Engineer: What surface of the target, a DUF1330 domain-containing protein from Actinomycetes, does this nanobody cover?

The target sequence: MSAYVISEVRIRDESLAGQYMKLAAASIEKHGGRYVVRGAEPVVAEGDWDDDRRVVVVEFPDMKHLEDWYASSDYVEALKLRKDAVDRRLLFVHGVAPSNSER

The starting nanobody: QVQLVESGGGLVQPGGSLRLSCAASGFDFEFFNMYWVRQPPGKGLEWVSGIAAFSDRTIYADSVEGRFTIIRDNDKKMVYLQMTSLKTEDTAVYYCAKGGFFGRFGEIDYEGQGTQVTVSS

A model of the two together, with the target as the first chain:
């Protein structure tokens, strides 16, 4: 069952954010993750939303892969930059199965 | 330093086609919305087209929709404008432009030097 990283991000420092995002993307790819939303400007249908906040969504094969990625040395290296690069809220959530049919 | 270098302009007959290129350097290209704007003779800048950084979204001015196509290549750090069915009113200096980092769509941060397109019989 797929698992998802959901990040609501605001940039603190453009140069550090660029560096962080390159390292994060490499770590995600290495650990089987796939970007499904990568910071595109949202369309706000209802409620208040900060103009400078963006959404990132990454899909992993399951929660185990996601947790292994988050704890990995590859991602920990990116995390050294993250505090000064971006402000974020970070959520790990279970997805639903895409199909329950026997294959 | 940010650089945007346009090329591919020239003289073309009405109904013809032309492909403009924009080589980008000095910034992390894949993170920025990119645009084409133009300046017709004796007029101010006009918005032409834009392409988003992190989605398939493209937008076009009404006057060029269906005739022009904006394309980006993140590996080569290039933006293209494929122009077809050219009209004399498309005569202008065409500028490649970049947005700000995670900027709002339509926000322009920097423009290149331009390339001349002349559509004439």
């Amino acid at each position: 069952m797929s698992a998802y990283v959901i990040s609501e991000v605001r940039i603190r420092d453009e140069s550090l954010a660029g560096q962080y995002m390159k390292l994060a993307a490499a770590s995600i790819e290495k650990h089987g993750g796939r970007y499904v939303v990568r910071g595109a400007e949202p369309v706000v249908a209802e409620g208040d939303w900060d103009d400078d906040r963006r959404v990132v969504v990454v899909e992993f094969p399951d929660m185990k892969h996601l947790e292994d990625w988050y704890a990995s040395s590859d991602y920990v290296e990116a995390l050294k930059l993250r505090k000064d690069a971006v402000d974020r809220r970070l959520l790990f959530v279970h997805g639903v199965a895409p199909s329950n049919s026997e294959r | 330093q940010v650089q945007l270098v346009e090329s591919g302009g020239g003289l073309v007959q009405p109904g013809g086609s032309l492909r403009l290129s924009c080589a980008a350097s000095g910034f992390d290209f894949e993170f920025f919305n990119m645009y084409w704007v133009r300046q017709p003779p004796g007029k101010g800048l006009e918005w032409v087209s834009g392409i988003a950084a992190f989605s398939d979204r493209t937008i076009y001015a009404d006057s060029v929709e269906g005739r022009f196509t904006i394309i980006r290549d993140n590996d080569k750090k290039m933006v293209y404008l494929q122009m077809t069915s050219l009209k004399t009113e498309d005569t202008a200096v065409y500028y490649c432009a970049k947005g700000g980092f995670f900027g709002r769509f339509g926000e322009i941060d920097y423009e290149g030097q331009g390339t001349q397109v002349t559509v004439s019989s």

Analyst: It covers one face of a helix and the neighboring strands and loops, where hydrophobic side chains lie among charged ones. Every structure and binding effect here is computed, not measured. Numbering runs sequentially along each chain and follows no antibody scheme. Each variant is compared with the incumbent, the best design so far.

Engineer: Is Phe101Trp, in the binder's CDR3 loop, worth synthesizing for tighter binding?

Analyst: No, it is predicted to bind far worse. Phe101 rests against target Ile11 and the helix residues Glu14, Ala17, Gly18 and Met21. With tryptophan, the binder has no reliable placement, perhaps because the larger ring cannot fit between strand and helix.

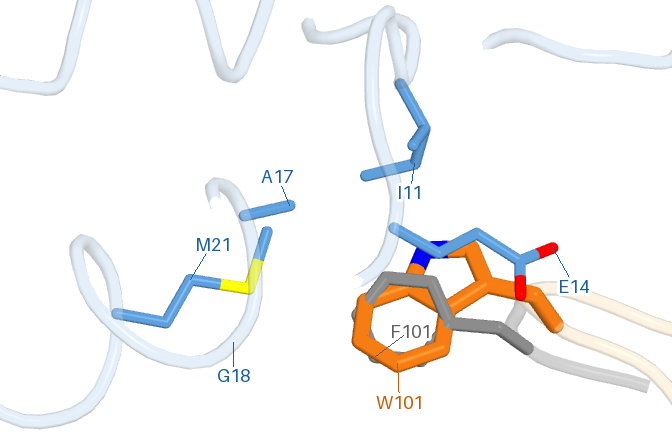
Close-up of binder Phe101Trp, with the old side chain gray, the new one orange, and target Ile11, Glu14, Ala17, Gly18 and Met21 blue. Only one of the repeated predictions is pictured each time, with dashes for its possible hydrogen bonds; some don't hold up in repeat predictions, and the text doesn't count them.

Engineer: If we swap in Phe101Tyr, does the binder hold on any differently?

Analyst: Yes, its predicted hold is far weaker, and its position becomes uncertain. Tyrosine adds only a hydroxyl, but near target Ile11 and Met21 that polar group may lack room or a hydrogen-bond partner.

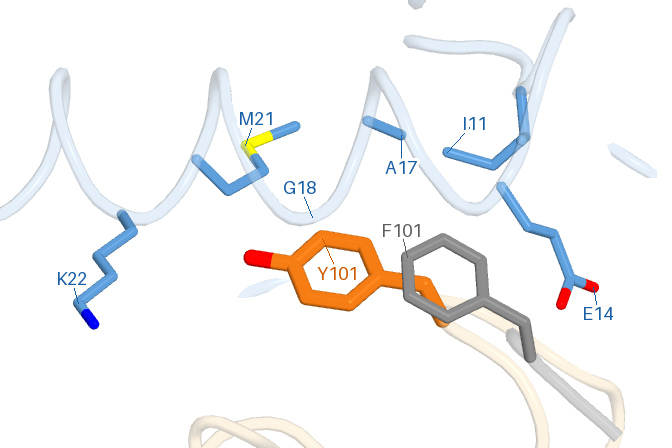
Phe101Tyr beside target Ile11, Glu14, Ala17, Gly18, Met21 and Lys22.

Engineer: Would Phe102Trp be a step backward?

Analyst: No, the prediction is more like standing still, so the incumbent stays. Tryptophan keeps phenylalanine's packing against target Ile11, Met21 and Arg54 and the backbone hydrogen bond to Arg54, while also reaching Val9, Gly39 and Val56. Binder Phe31, however, loses touch with target Gly18 and Lys22, which may cancel the gain.

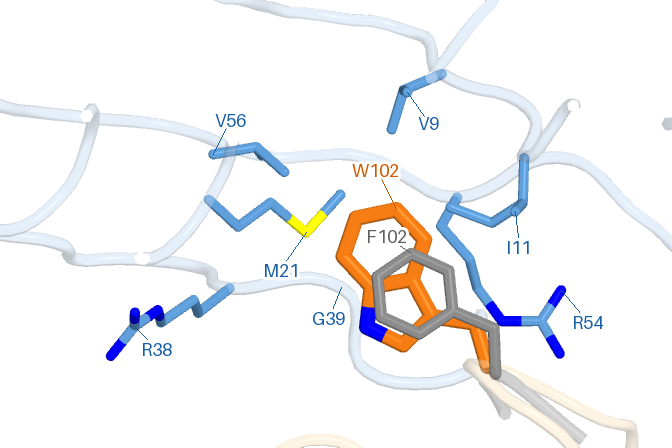
Phe102Trp among target Val9, Ile11, Met21, Gly39, Arg54 and Val56.

Engineer: Is Arg104Leu worth making?

Analyst: No, it is expected to bind worse. Binder Arg104 forms a salt bridge with target Asp51, which uncharged leucine cannot do. That is a plausible cause, though the variant gives no trustworthy complex to inspect.

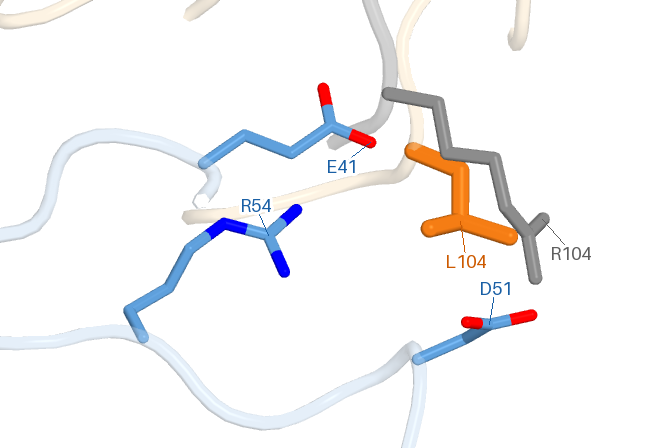
Arg104Leu with target Glu41, Asp51 and Arg54.

Engineer: Does Phe102Gly change the binder's hold?

Analyst: Yes, it loses hold in the prediction and finds no clear placement. Glycine removes the ring lying against target Ile11, Met21 and Arg54, probably leaving a hydrophobic gap and a floppier loop.

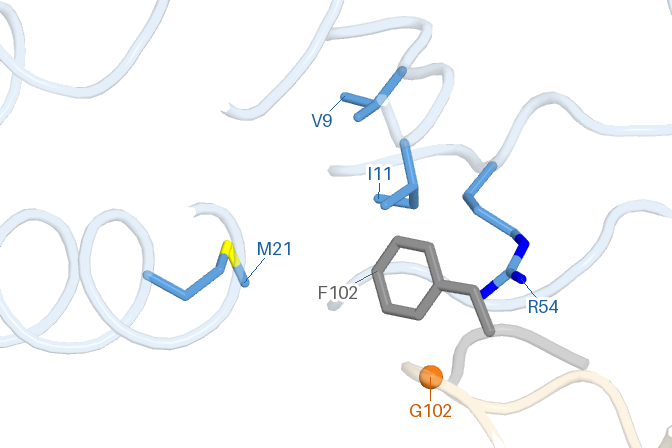
Phe102Gly with target Val9, Ile11, Met21 and Arg54.

Engineer: Would Phe101Ser set the binder back?

Analyst: Yes, predicted binding worsens sharply, with no dependable bound structure. Small, polar serine presumably cannot replace the ring's hydrophobic contact with target Ile11, Ala17 and Met21.

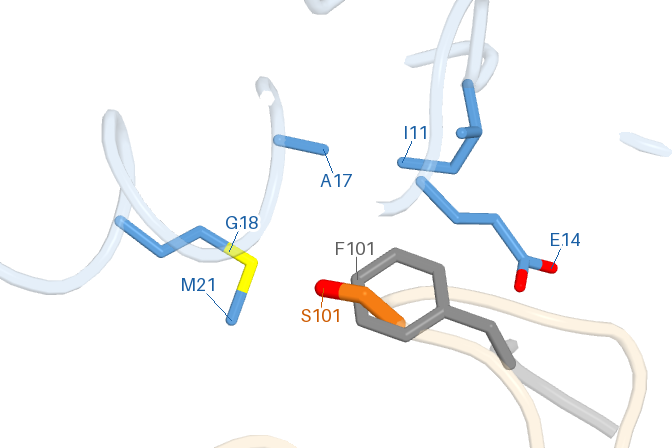
Phe101Ser facing target Ile11, Glu14, Ala17, Gly18 and Met21.

Engineer: Is Phe105Lys a candidate for synthesis?

Analyst: No, modelled binding is weaker and the docking is uncertain. Binder Phe105 hydrogen-bonds to target Glu41 through its backbone. Lysine could do the same, so the contacts don't explain this loss.

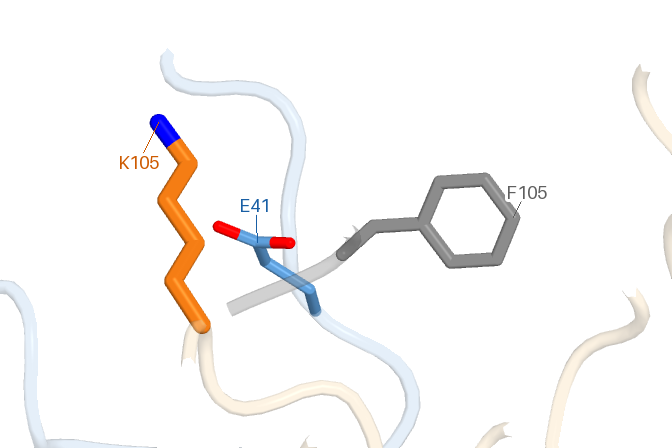
Phe105Lys overlaid on the earlier design's pose, beside target Glu41.

Engineer: If we put Asp28Gln into CDR1, does the grip change?

Analyst: Yes, it is predicted to loosen. Binder Asp28 lies against Lys22 on the target helix and forms a salt bridge with it. The glutamine variant has no settled position, suggesting that a neutral amide cannot stand in for the negative charge.

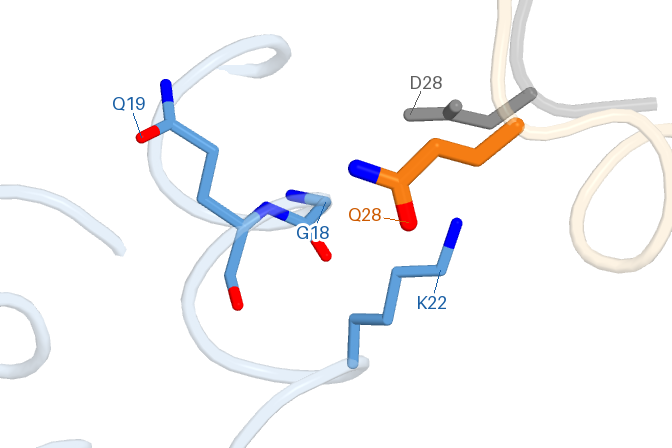
Asp28Gln near target Gly18, Gln19 and Lys22.

Engineer: Would Asp28Asn/Phe31Pro/Phe32Trp be a step backward?

Analyst: Yes, a large one by the prediction, and no convincing complex emerges. The binder gives up the charge paired with target Lys22 and the Phe31 ring covering target Gly18, Met21 and Lys22. It also enlarges Phe32, which only grazes target Glu14. Any of these could contribute.

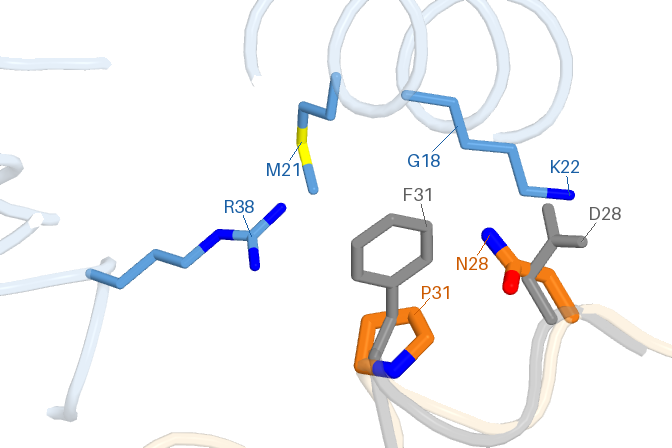
Phe31Pro and Asp28Asn overlaid on the earlier design's pose, with target Gly18, Met21, Lys22 and Arg38.

Engineer: Is Gly100Phe, in CDR3, worth synthesizing?

Analyst: Yes, likely worth it: predicted binding improves, and it becomes the incumbent. Neither residue at 100 touches the target steadily, but binder Gly103 gains a backbone hydrogen bond to target Arg54, and binder Arg104 a salt bridge with target Glu41. Replacing flexible glycine may favor a loop shape that presents those neighbors better.

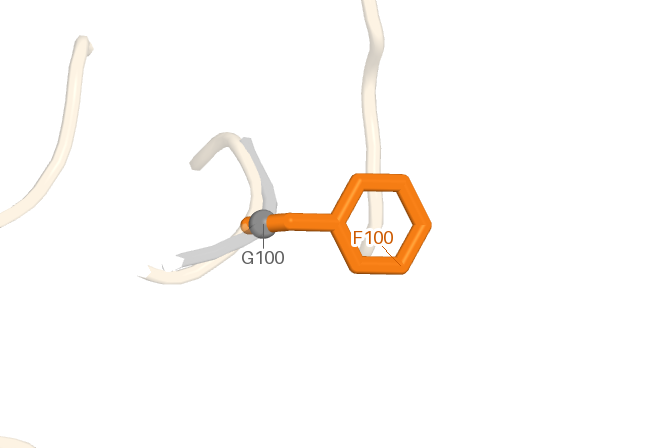
Gly100Phe, with no target residue close enough to be drawn.

Engineer: On that new incumbent, does Asp28Gln/Phe31Leu/Ser55Phe hold on differently?

Analyst: Yes, far more weakly in the prediction, with no clear binding mode. It removes the charge facing target Lys22, shrinks the side chain over target Gly18 and Met21, and adds bulk in CDR2, where Ser55 just brushes target Ala40. Asp28Gln is unfavorable alone, but the other mutations' shares are unknown.

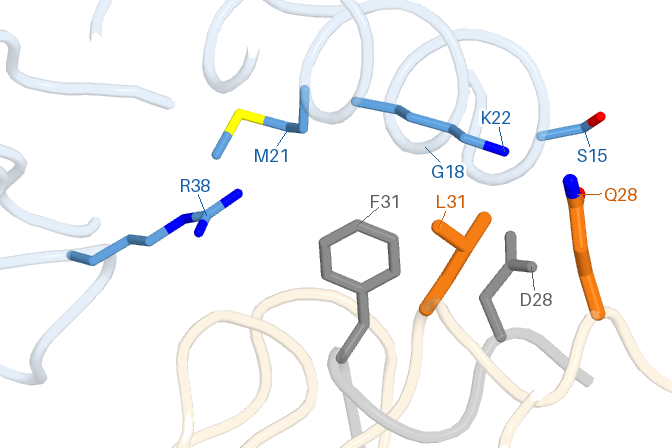
Phe31Leu and Asp28Gln with target Ser15, Gly18, Met21, Lys22 and Arg38.

Engineer: Would Phe101Ile be a step backward?

Analyst: No, a predicted step forward, and it joins Gly100Phe in the incumbent. Phe101 at this stage contacts target Ile11, Glu14, Ala17 and Gly18. Isoleucine contacts Ile11, Glu14 and Met21, and its backbone hydrogen-bonds to Glu14. Binder Phe54, Phe100 and Phe102 gain packing against target Met21, Glu14 and Val9 respectively, although binder Arg104 loses its contact and salt bridge with target Glu41. A compact side chain that is still hydrophobic, unlike serine, may let the loop sit closer.

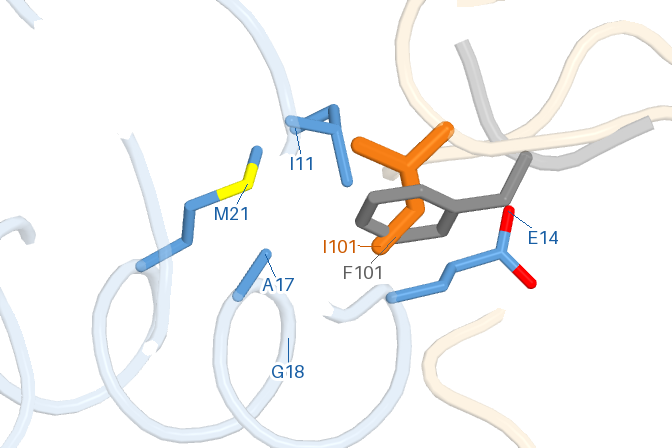
Phe101Ile against target Ile11, Glu14, Ala17, Gly18 and Met21.

Engineer: Does Phe105Pro merit synthesis?

Analyst: No, it is expected to bind worse. Proline has no backbone NH to donate, and the hydrogen bond to target Glu41 dwindles to a faint touch. Binder Gly103 also loses its bond to target Arg54, and binder Arg104 its salt bridge with target Asp51, which suggests a distorted loop. Since lysine keeps the NH and also fares worse, the phenylalanine ring may itself support the loop.

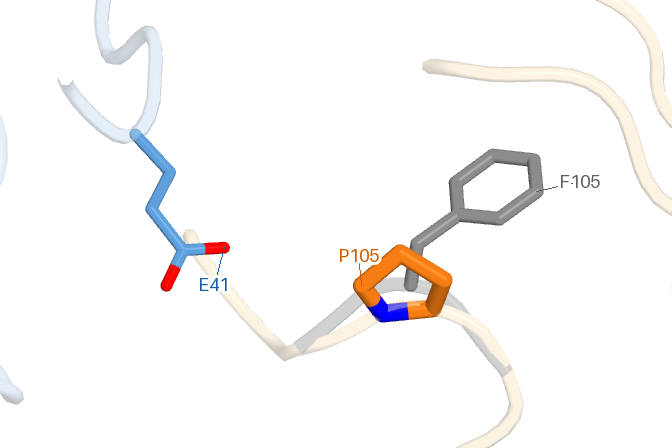
Phe105Pro beside target Glu41.

Engineer: If we swap in Phe31Arg/Ser55Asp/Gly103Ala, is the hold any different?

Analyst: Yes, the computed hold drops steeply, and the placement is unreliable. Arginine replaces the ring on the target helix with a positive charge near target Lys22, while aspartate adds a charge near target Ala40. Alanine may strain the backbone that bonds to target Arg54. These effects cannot be separated.

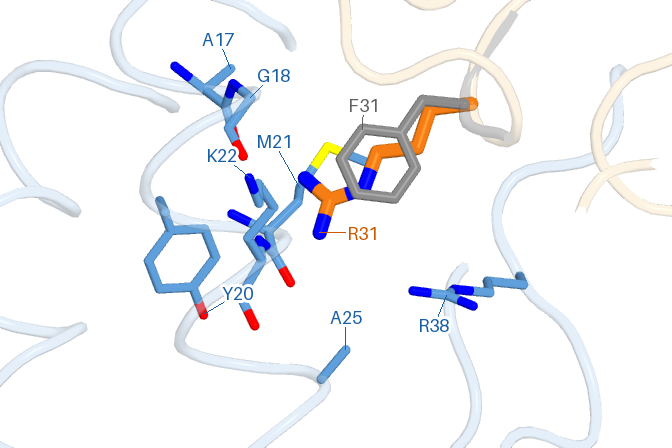
Phe31Arg overlaid on the earlier design's pose, with target residues including Gly18, Met21, Lys22 and Arg38.

Engineer: Would Phe31Met/Phe32Leu/Arg57Gly lose ground?

Analyst: Yes, predicted binding is much worse, with no well-defined complex. Binder Phe31 covers the target helix, Phe32 now leans on target Glu14, and Arg57 scarcely reaches target Glu41. Flexible methionine may cover the helix less well than a flat ring, but it is not isolated here.

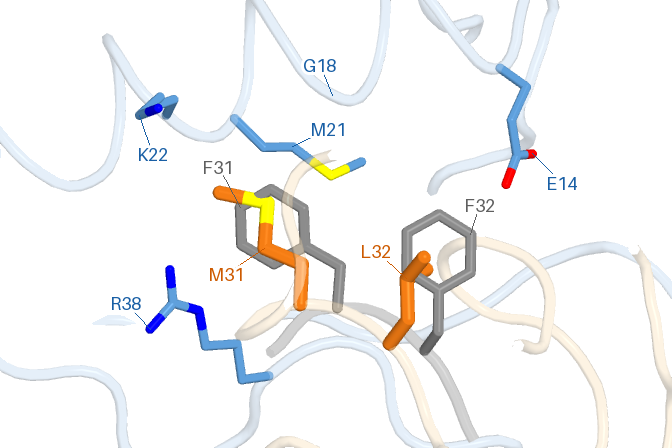
Phe31Met and Phe32Leu with target Glu14, Gly18, Met21, Lys22 and Arg38.

Engineer: Is Phe32Lys/Ala52Glu/Phe100His worth making?

Analyst: Yes, it is predicted to bind better, and all three mutations carry forward. His100 keeps phenylalanine's packing against target Glu14 and adds a hydrogen bond to it, whereas Lys32 largely gives up Phe32's contact there. Binder Ala52 has no steady contact, but Glu52 rests on target Ala40 and hydrogen-bonds to the backbone of target Glu41, despite their like charges. Polar partners seem to suit these edges of the site, though no single mutation can take the credit.

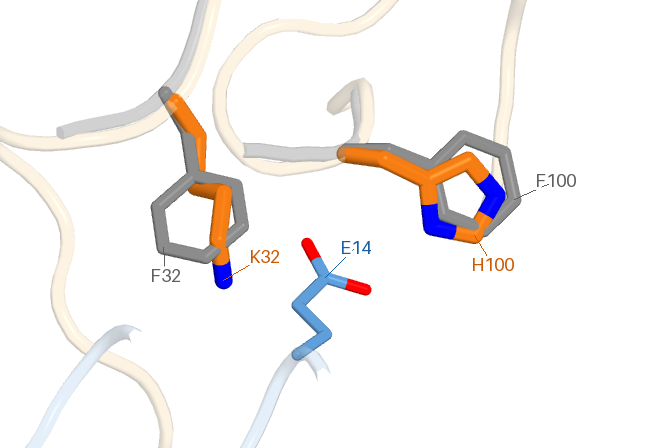
Phe100His and Phe32Lys around target Glu14.

Engineer: Does Asp28Gln/Phe31Glu/Gly103Asp alter that incumbent's grip?

Analyst: Yes, the modelled grip is far weaker, and where the binder sits is unclear. The variant removes the charge paired with target Lys22, puts a carboxylate where a ring covers target Met21, and restricts the backbone bonded to target Arg54. Each is a possible cause.

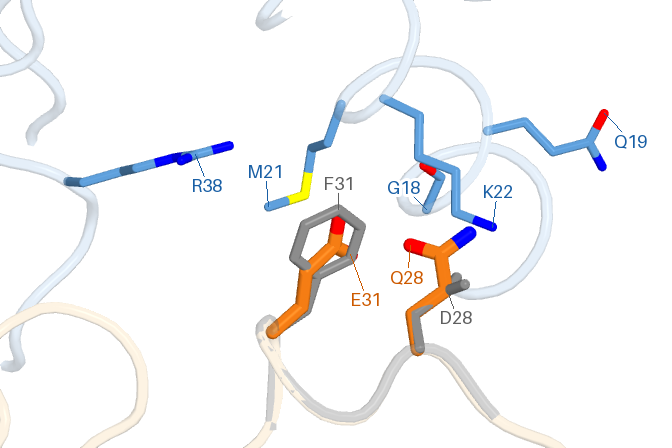
Phe31Glu and Asp28Gln overlaid on the earlier design's pose, with target Gly18, Gln19, Met21, Lys22 and Arg38.

Engineer: Would Lys32Asn be a step backward?

Analyst: No, predicted binding stands about still, so Lys32 stays. Both side chains only skim target Glu14, suggesting that the positive charge contributes little. Binder Phe54 loses its contact with target Met21 at no evident cost.

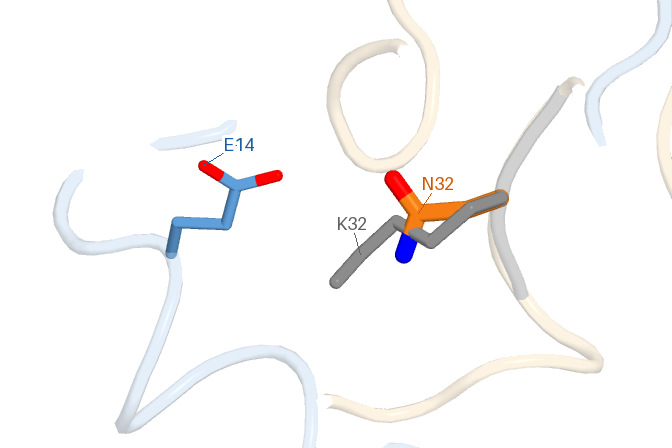
Lys32Asn near target Glu14.

Engineer: Is Phe31Ile/Glu52Val/Ser55Pro worth synthesizing?

Analyst: No, it is expected to bind far worse and yields no credible bound arrangement. Isoleucine replaces the ring over target Gly18, Met21 and Lys22. Valine's side chain cannot hydrogen-bond to the backbone of target Glu41, and proline may bend CDR2 near target Ala40. The blame could be shared.

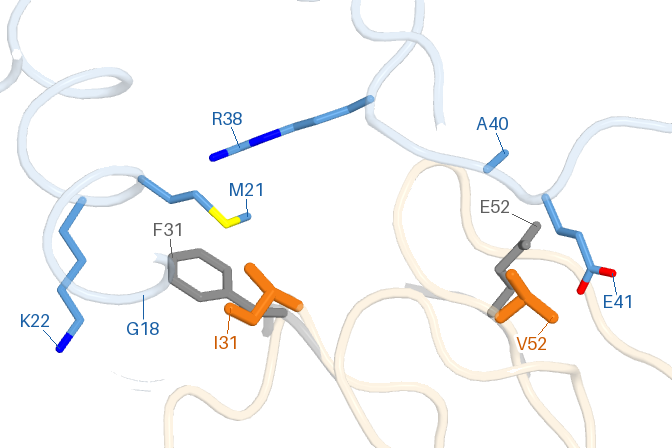
Phe31Ile and Glu52Val overlaid on the earlier design's pose, with target Gly18, Met21, Lys22, Arg38, Ala40 and Glu41.

Engineer: Which design ranks best overall?

Analyst: The one carrying Phe32Lys/Ala52Glu/Gly100His/Phe101Ile relative to the start. It is predicted to bind far better than the starting nanobody, with a confidently modelled interface.

Its sequence: QVQLVESGGGLVQPGGSLRLSCAASGFDFEFKNMYWVRQPPGKGLEWVSGIEAFSDRTIYADSVEGRFTIIRDNDKKMVYLQMTSLKTEDTAVYYCAKGHIFGRFGEIDYEGQGTQVTVSS

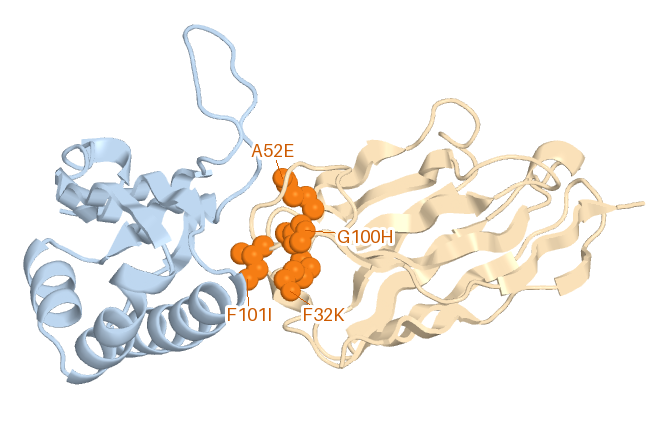
The whole final complex, with the target pale blue, the binder pale orange, and side chains that differ from the start as orange spheres.

Engineer: So what does this target want from a binder?

Analyst: The predictions favor a hydrophobic center over target Val9, Ile11 and Met21. Binder position 101 does best with compact isoleucine, while 102 suits an aromatic ring, either phenylalanine or tryptophan. Along the helix, they favor binder Asp28 paired with target Lys22, and binder Phe31 over target Gly18 and Met21. Every variant replacing Phe31 fares far worse, though always alongside other mutations.

Around that center they favor hydrogen bonds: binder His100 to target Glu14, binder Glu52 and the Phe105 backbone to target Glu41, and the binder's Gly103 backbone to target Arg54. Arginine beats leucine at binder 104, although its salt bridges are absent from the final interface. Binder Glu52 and Asp109 sit near like charges, target Glu41 and Glu14 respectively, at a cost no variant isolates.

The predictions argue against larger rings or serine at 101, stripping the side chain from 102, neutralizing 28, and putting lysine or proline at 105.